Mutations in a minibinder against a phage protein

The starting design is a helical minibinder of 69 residues that lays its fourth helix against its target, a phage protein. Every structure and outcome described here is a computed prediction, and none comes from an experiment.

Target sequence: MSKFNYKVPGDCIQQDIINNVIPETLWQNVYLYLKKLGYNVYAPGQKRNKCTESYVVIKENGVHALVGNISGYKLFDIIVYSPMDQYSTIEFYVENIKEALKKIEDLRPTGNETPSVIDYDVQAYTTSIEYQQFKSLRR

Starting binder sequence: SFLLRRLGVNASPAELRRMSPDEVVEVLREAIRRFPDKDVFFDLINLAFPPGDGHEETVRKLVDAWDAQ

Folding the sequences together gives this model.
Amino acid sequence: MSKFNYKVPGDCIQQDIINNVIPETLWQNVYLYLKKLGYNVYAPGQKRNKCTESYVVIKENGVHALVGNISGYKLFDIIVYSPMDQYSTIEFYVENIKEALKKIEDLRPTGNETPSVIDYDVQAYTTSIEYQQFKSLRR
Amino acid sequence: SFLLRRLGVNASPAELRRMSPDEVVEVLREAIRRFPDKDVFFDLINLAFPPGDGHEETVRKLVDAWDAQ
Repeated sequence: MSKFNYKVPGDCIQQDIINNVIPETLWQNVYLYLKKLGYNVYAPGQKRNKCTESYVVIKENGVHALVGNISGYKLFDIIVYSPMDQYSTIEFYVENIKEALKKIEDLRPTGNETPSVIDYDVQAYTTSIEYQQFKSLRR
Repeated sequence: SFLLRRLGVNASPAELRRMSPDEVVEVLREAIRRFPDKDVFFDLINLAFPPGDGHEETVRKLVDAWDAQ
């Protein structure tokens, strides 16, 4: 171990990312926005170990065309994980995320949510909230 | 981009996205070795290779390379 191992590079880089990187996609906008608010946020497959604190996975599910193929929706799942010993806080955690996401005007809830279920691989309660982004398909 | 330049990588996200998965791992080899923690590494991956854009094999190889060190 080294007493001279300064942690500045990691902390500085994360703060620079949060404050300075311009998102190219709605997924990245949601990702950076939630990280700026202090949430633990991952893409699918990145958090594989035991859930010791609540986190969010943002999953993009592709574009789904409406009849006529002029417009459609890009679908997103906001998947919340909470430790099994913190079950009493999951509803508050989910409601805070939903309230925060109201500020992202391009991201609209569909009204579909899953009930809270147990993911035994990470020992967490998990619930999923579906969102959508309107897409014009004529371009 | 800002993040890639900050990490000393001489490629833009667009250039990385046009490379094969093996080429990307080679270009990012030193950055993978020097990342201070997994959160910075995931930020790099998620901003260079957002989910849903067809980069799943590249992301998997990068995560495997990180885990192997």

Along binder helix 4, Val40 meets target Gly10, Ile13 and Gln14, and Phe42 meets target Tyr42 and Gln46. Binder Asp43 and Asn46 both hydrogen-bond to target Tyr31, with Asp43 also forming a salt bridge to target Lys35. Binder Leu47 sits among target Val21, Gln28 and Leu32. Helix 1 leans on the target around Asp16 and Ile17, while the binder's loop residues Pro50 and Pro51 lie against target Thr25, Trp27 and Gln28.

1. What does F35M do in the loop after binder helix 3? Predicted affinity rises, and this design becomes the running best. Neither the aromatic ring nor the more flexible methionine keeps a lasting contact with the target, so the contacts do not explain the gain.

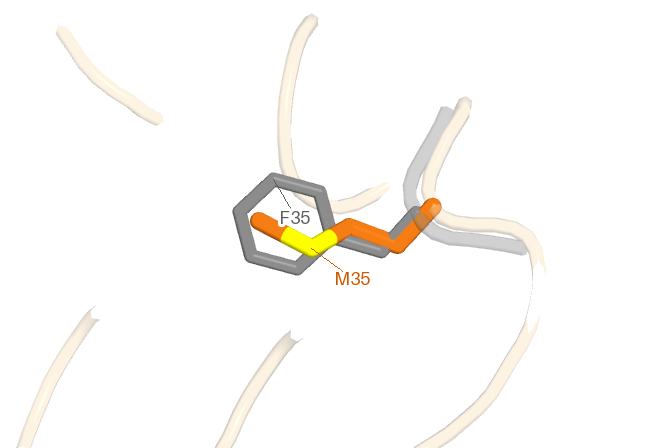
F35M is shown with the old side chain gray and the new one orange; target residues, blue in other close-ups, are too distant to be drawn. In every panel, a dashed line is a polar contact in that particular model; only those that persist from model to model count as bonds in the text.

2. How does V40A+L47F, in helix 4, compare with the running best? Predicted binding is essentially unchanged, and neither mutation is kept. Ala40 retains target Gln14 but loses Ile13, while Phe47 keeps leucine's contacts and adds target Ile17 and Tyr31. A larger hydrophobic residue seems to fit at 47, although the two mutations could be offsetting each other.

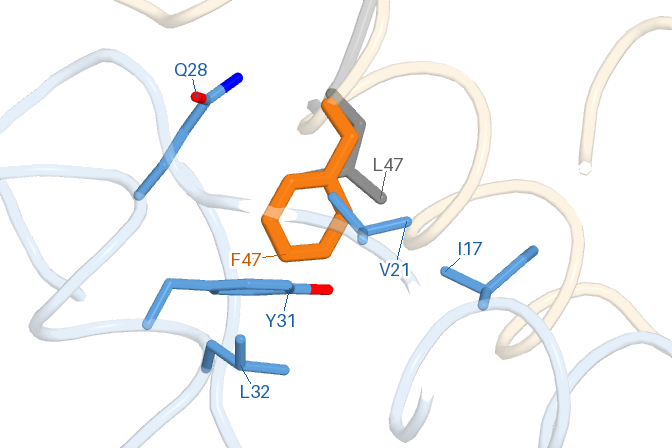
L47F is shown among target Ile17, Val21, Gln28, Tyr31 and Leu32.

3. What follows from V59I in helix 5? The design ranks better, and the mutation is carried forward. Valine has no stable target partner, whereas isoleucine rests against the target loop at Gly45 and Gln46. That contact plausibly helps, but other things shift too: binder Leu3 moves from target Ile17 to Val21, binder Leu44 picks up Ile17, and binder Arg17 loses a salt bridge to target Glu24.

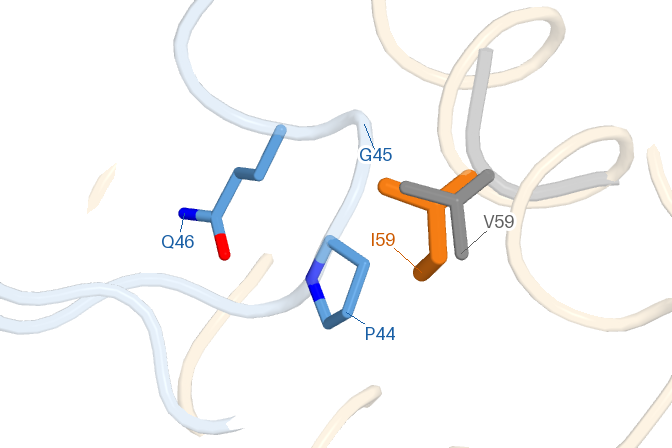
V59I is shown beside target Pro44, Gly45 and Gln46, with the old binder laid onto the new pose.

4. How does N46I fare in helix 4? Predicted affinity falls, so Asn46 stays. Isoleucine still lies against target Trp27 and Tyr31 and adds Ala43, but it cannot make the amide's hydrogen bonds to target Tyr31 and Gln46. Those bonds appear to be worth more than the added nonpolar contact.

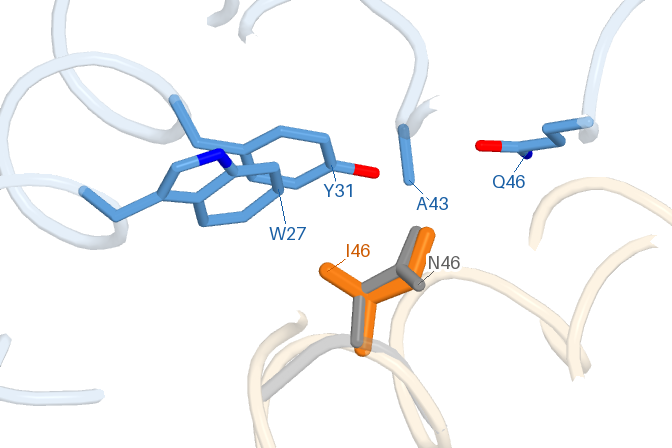
N46I is shown with target Trp27, Tyr31, Ala43 and Gln46.

5. Does R34N, in helix 3, alter the ranking? The design ranks about level with the running best and is set aside. Neither the charged arginine nor the shorter, neutral asparagine engages the target consistently, which fits the lack of effect.

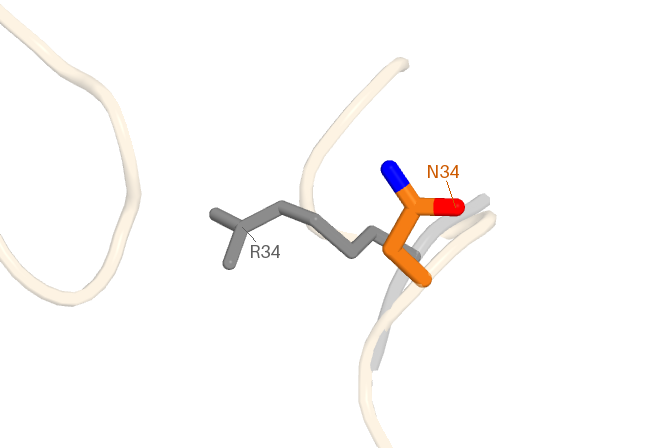
R34N is shown with no target residue near enough to draw.

6. What happens with D43I in helix 4? Predicted binding is greatly reduced, and Asp43 is retained. In the running best, the aspartate hydrogen-bonds to target Gln14 and Tyr31 and forms a salt bridge with Lys35. Isoleucine touches all three, plus Ile17, but offers neither a charge nor a hydrogen-bond acceptor. Putting hydrocarbon against these polar groups probably accounts for much of the drop, though binder Glu56 and Ile59 also lose contacts with the target loop around Gly45.

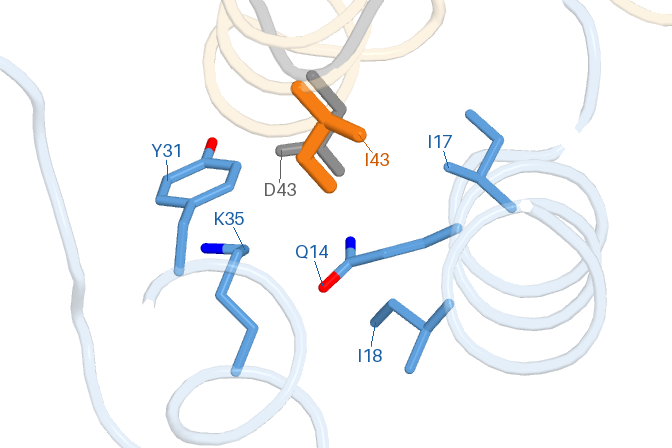
D43I is shown with target Gln14, Ile17, Ile18, Tyr31 and Lys35.

7. Where does E56I, in helix 5, leave the design? Predicted affinity holds about steady, and the mutation is not adopted. Glutamate lies against target Pro44 and Gly45, while isoleucine keeps only Pro44. This acidic residue makes no salt bridge to the target, which may be why its charge is dispensable.

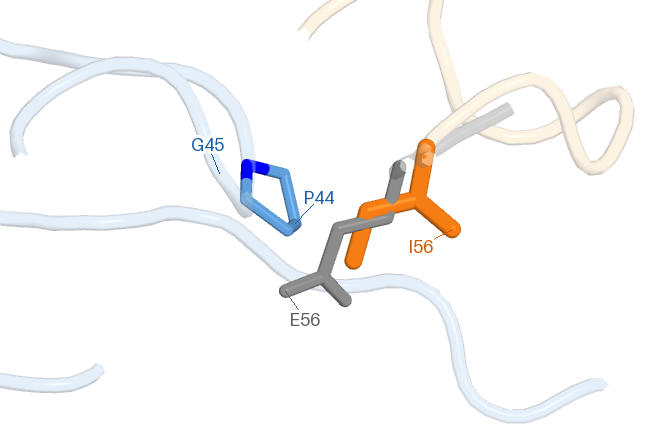
E56I is shown next to target Pro44 and Gly45.

8. What comes of P36T+H55Q, which changes the loop before helix 4 and the start of helix 5? The design is superior by the score and becomes the running best. Neither position holds a steady target contact before or after, but binder Asn46 gains a backbone hydrogen bond to target Gln28. An indirect adjustment in how helix 4 sits is possible, and neither mutation can be credited alone.

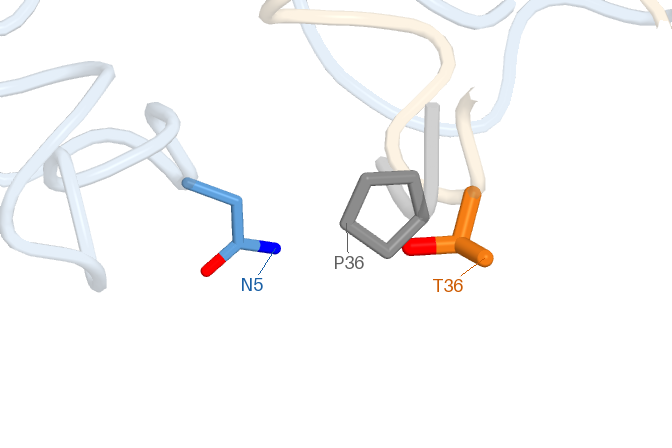
P36T is shown with target Asn5.

9. How does the design respond to P13A in helix 2? It ranks worse, so binder Pro13 stays. Neither residue has a regular partner on the target, yet contacts shift elsewhere: binder Phe2 gains target Asp16 and Asn20, binder Leu3 trades target Val21 for Ile17, and binder Leu44 and Pro50 lose target Ile17 and Trp27, respectively. Proline's restricted backbone may help position the neighboring helices.

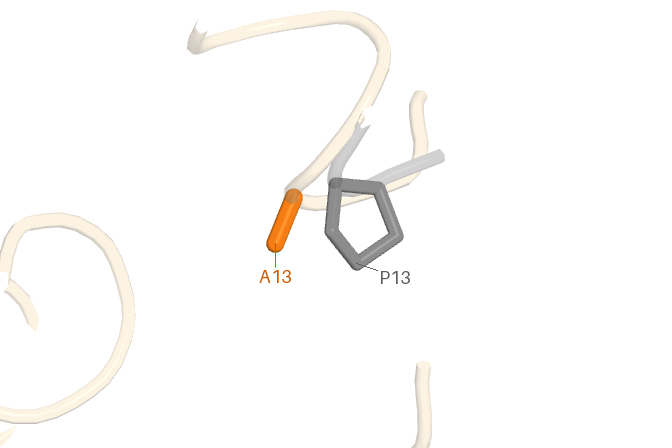
P13A is shown with the old binder laid onto the new pose and no target residue in drawing range.

10. What is the effect of E56F in helix 5? Predicted binding is reduced, and the mutation is dropped. Phenylalanine touches target Pro44 and Gly45 just as glutamate does, but binder Asp43 loses its hydrogen bond to target Gln14, and binder Val40 and Leu44 lose target Ile13 and Ile17. Since isoleucine is tolerated here, the likelier cause is the bulky ring disturbing the fit, rather than the missing charge.

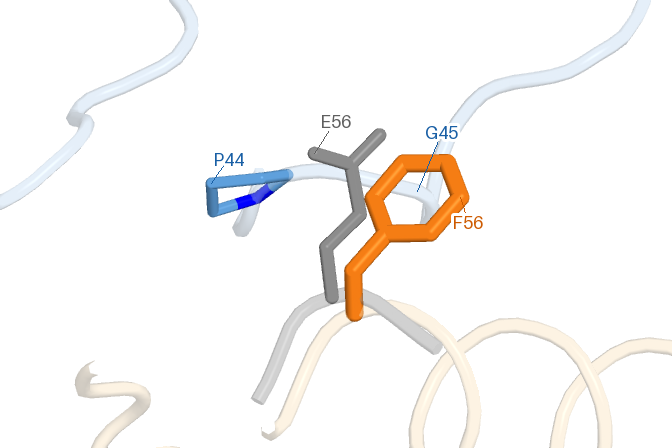
E56F is shown against target Pro44 and Gly45.

11. How does the charge reversal R60E in helix 5 turn out? The ranking is about the same, and binder Arg60 remains. Arginine contacts target Gly45 and Arg48 and makes a backbone hydrogen bond to the latter, while bringing two positive charges close together. Glutamate removes that repulsion but keeps none of the contacts, so the effects may cancel.

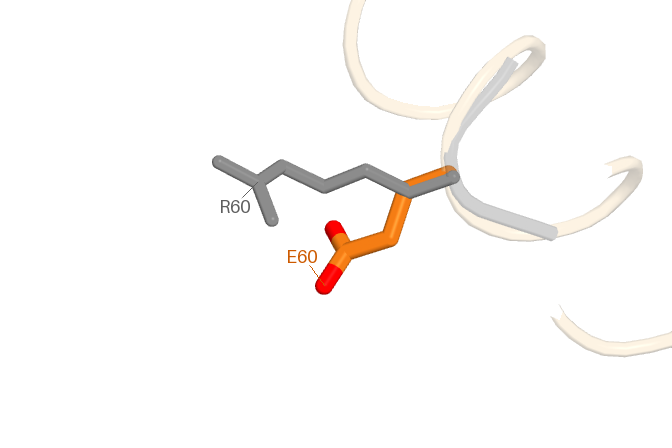
R60E is shown with the old binder laid onto the new pose and no target residue close enough to appear.

12. What does V40T+I59T do across helices 4 and 5? Predicted binding is effectively unchanged, and the running best stands. Thr40 keeps target Gln14 but loses Ile13, while Thr59 preserves the contacts with target Gly45 and Gln46. In this pairing, at least, a smaller and more polar branched side chain can occupy position 59 and still meet the loop.

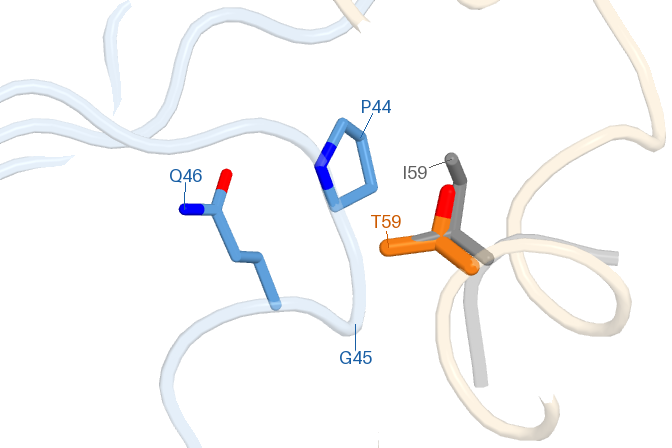
I59T is shown with target Pro44, Gly45 and Gln46.

13. How does L44Q+G54Q, in helix 4 and the loop after it, compare? Predicted affinity rises, and both mutations are carried forward. Gln44 touches target Ile17 as leucine does, and position 54 has no persistent target contact either way. Elsewhere, binder Pro51, Ile59 and Val63 gain target Glu60, Ala43 and Arg48, respectively, while the loop prolines give up some other contacts. Closer seating of helix 5 may underlie the gain, but the roles of the two mutations cannot be separated.

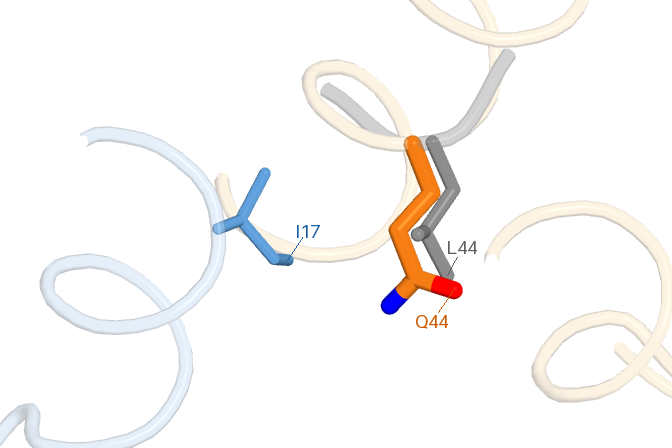
L44Q is shown beside target Ile17.

14. Does F2M in helix 1 make a difference? The design is comparable by the score and is not kept. Phenylalanine rests on target Val21, whereas methionine finds no lasting partner, suggesting that this contact contributes little.

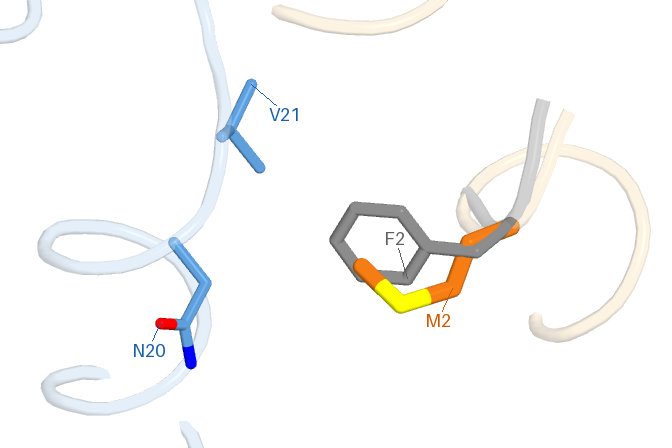
F2M is shown with target Asn20 and Val21.

15. What results from V40Q in helix 4? Predicted affinity stays about where it is, and so Val40 remains. Glutamine keeps target Gln14 and exchanges the nonpolar contact with Ile13 for a hydrogen bond to target Asp11. Such a bond may bring little net benefit when water can satisfy the same groups.

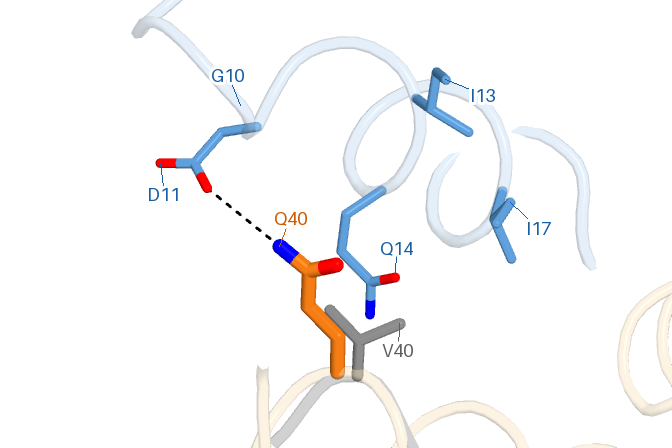
V40Q is shown with target Gly10, Asp11, Ile13, Gln14 and Ile17.

16. How does F42D+L47R fare in helix 4? The design is far inferior by the score and is discarded. In the running best, Phe42 lies against target Gln46, and Leu47 nestles among target Val21, Gln28, Tyr31 and Leu32. The variant cannot be placed reliably on the target, so its contacts are unknown. Forcing a charged arginine into a largely hydrophobic site is a plausible cause, but replacing the ring at 42 with aspartate could also be responsible.

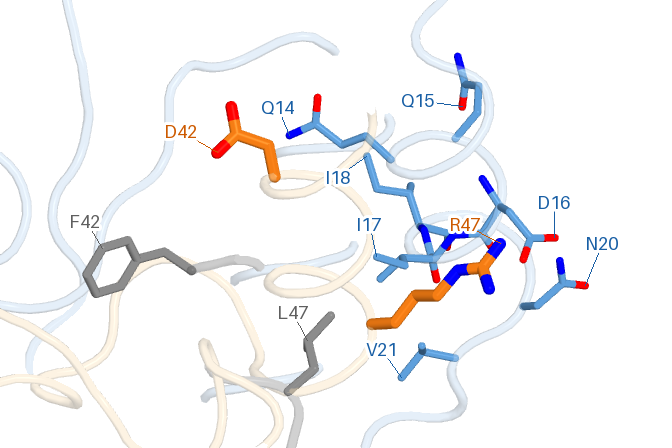
F42D+L47R is shown laid onto the earlier design's pose, with target residues including Gln14, Ile17, Ile18 and Val21.

17. What does A48S change at the end of helix 4? Predicted binding is much the same, and binder Ala48 is retained. Alanine and serine both only graze target Gln28, so the added hydroxyl seems to find nothing useful to do.

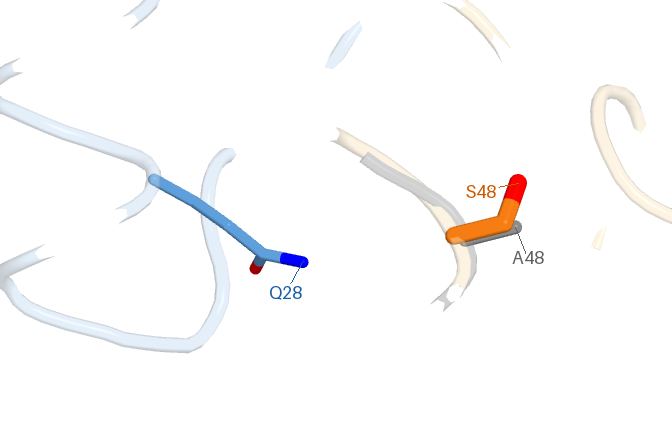
A48S is shown near target Gln28.

18. Where does V40E, in helix 4, rank? It roughly ties with the running best and is not adopted. Glutamate loses valine's contact with target Ile13 and merely brushes Gln14. Together with the alanine, threonine and glutamine designs, this suggests that position 40 is permissive.

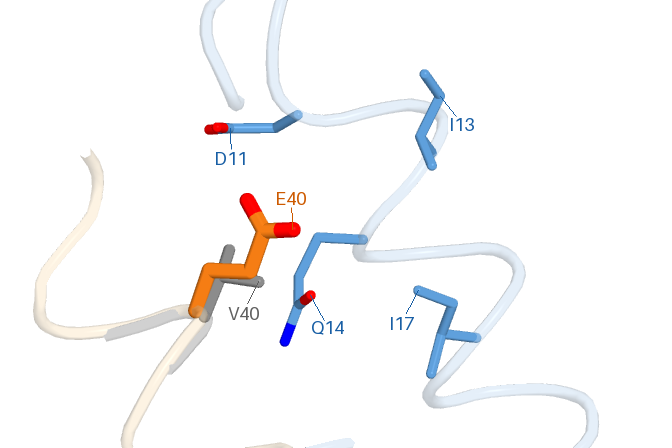
V40E is shown with target Asp11, Ile13, Gln14 and Ile17.

19. What happens with Q55S+L62I in helix 5? Predicted affinity falls, and neither mutation is kept. Gln55 skims target Trp27, Ala43 and Pro44, contacts that the shorter serine lacks, while position 62 has no stable target partner in either form. Binder Asn46 also loses its backbone hydrogen bond to target Gln28, and binder Pro51 and Ile59 lose target Glu60 and Ala43. Either mutation might unsettle this end of the interface.

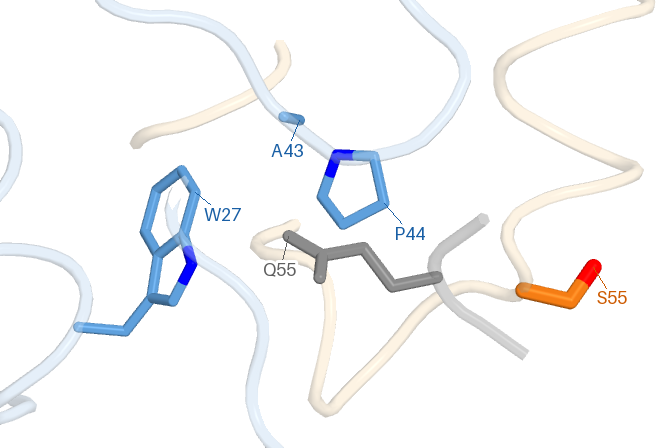
Q55S is shown with target Trp27, Ala43 and Pro44.

The best design overall is design 13, which carries F35M+P36T+L44Q+G54Q+H55Q+V59I. It ranks far better than the starting design, and its interface is predicted with confidence.

Final binder sequence: SFLLRRLGVNASPAELRRMSPDEVVEVLREAIRRMTDKDVFFDQINLAFPPGDQQEETIRKLVDAWDAQ

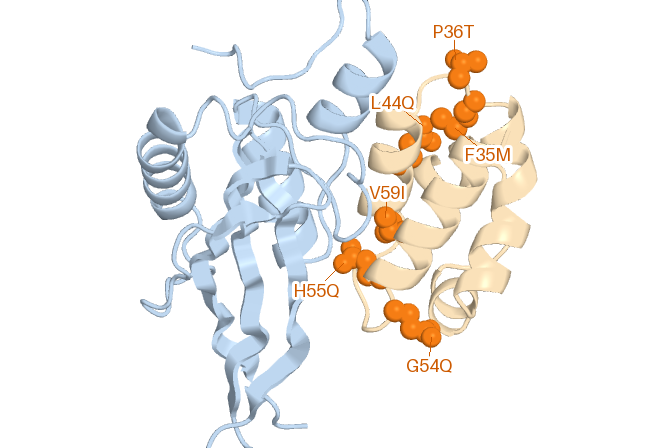
The whole final complex is shown with the target pale blue, the binder pale orange and the side chains that differ from the start as orange spheres.

The predictions favor a binder whose helix 4 matches both the polar and the nonpolar parts of this target. Position 43 is best served by aspartate, which pairs with target Lys35 and hydrogen-bonds to Gln14 and Tyr31. Position 46 favors asparagine, whose amide bonds to target Tyr31 and Gln46. Beside them, position 47 appears to need a hydrophobic side chain, leucine or perhaps phenylalanine, against target Val21, Tyr31 and Leu32, while binder Phe42 covers target Gln46.

Helix 5 supplies a second surface, with Ile59 against target Ala43, Gly45 and Gln46, and binder Val63 and Asp64 meeting target Arg48, the latter through a salt bridge. The predictions also favor binder Pro13 and Met35, and the pairs Thr36 with Gln55 and Gln44 with Gln54, probably for largely indirect reasons. Binder positions 2, 34, 40, 48 and 60 tolerate the substitutions tried. The changes to avoid are trading the polar groups at 43 or 46 for hydrocarbon, putting charges at 42 and 47 together, placing a bulky ring at 56, replacing Pro13 with alanine, and combining Ser55 with Ile62.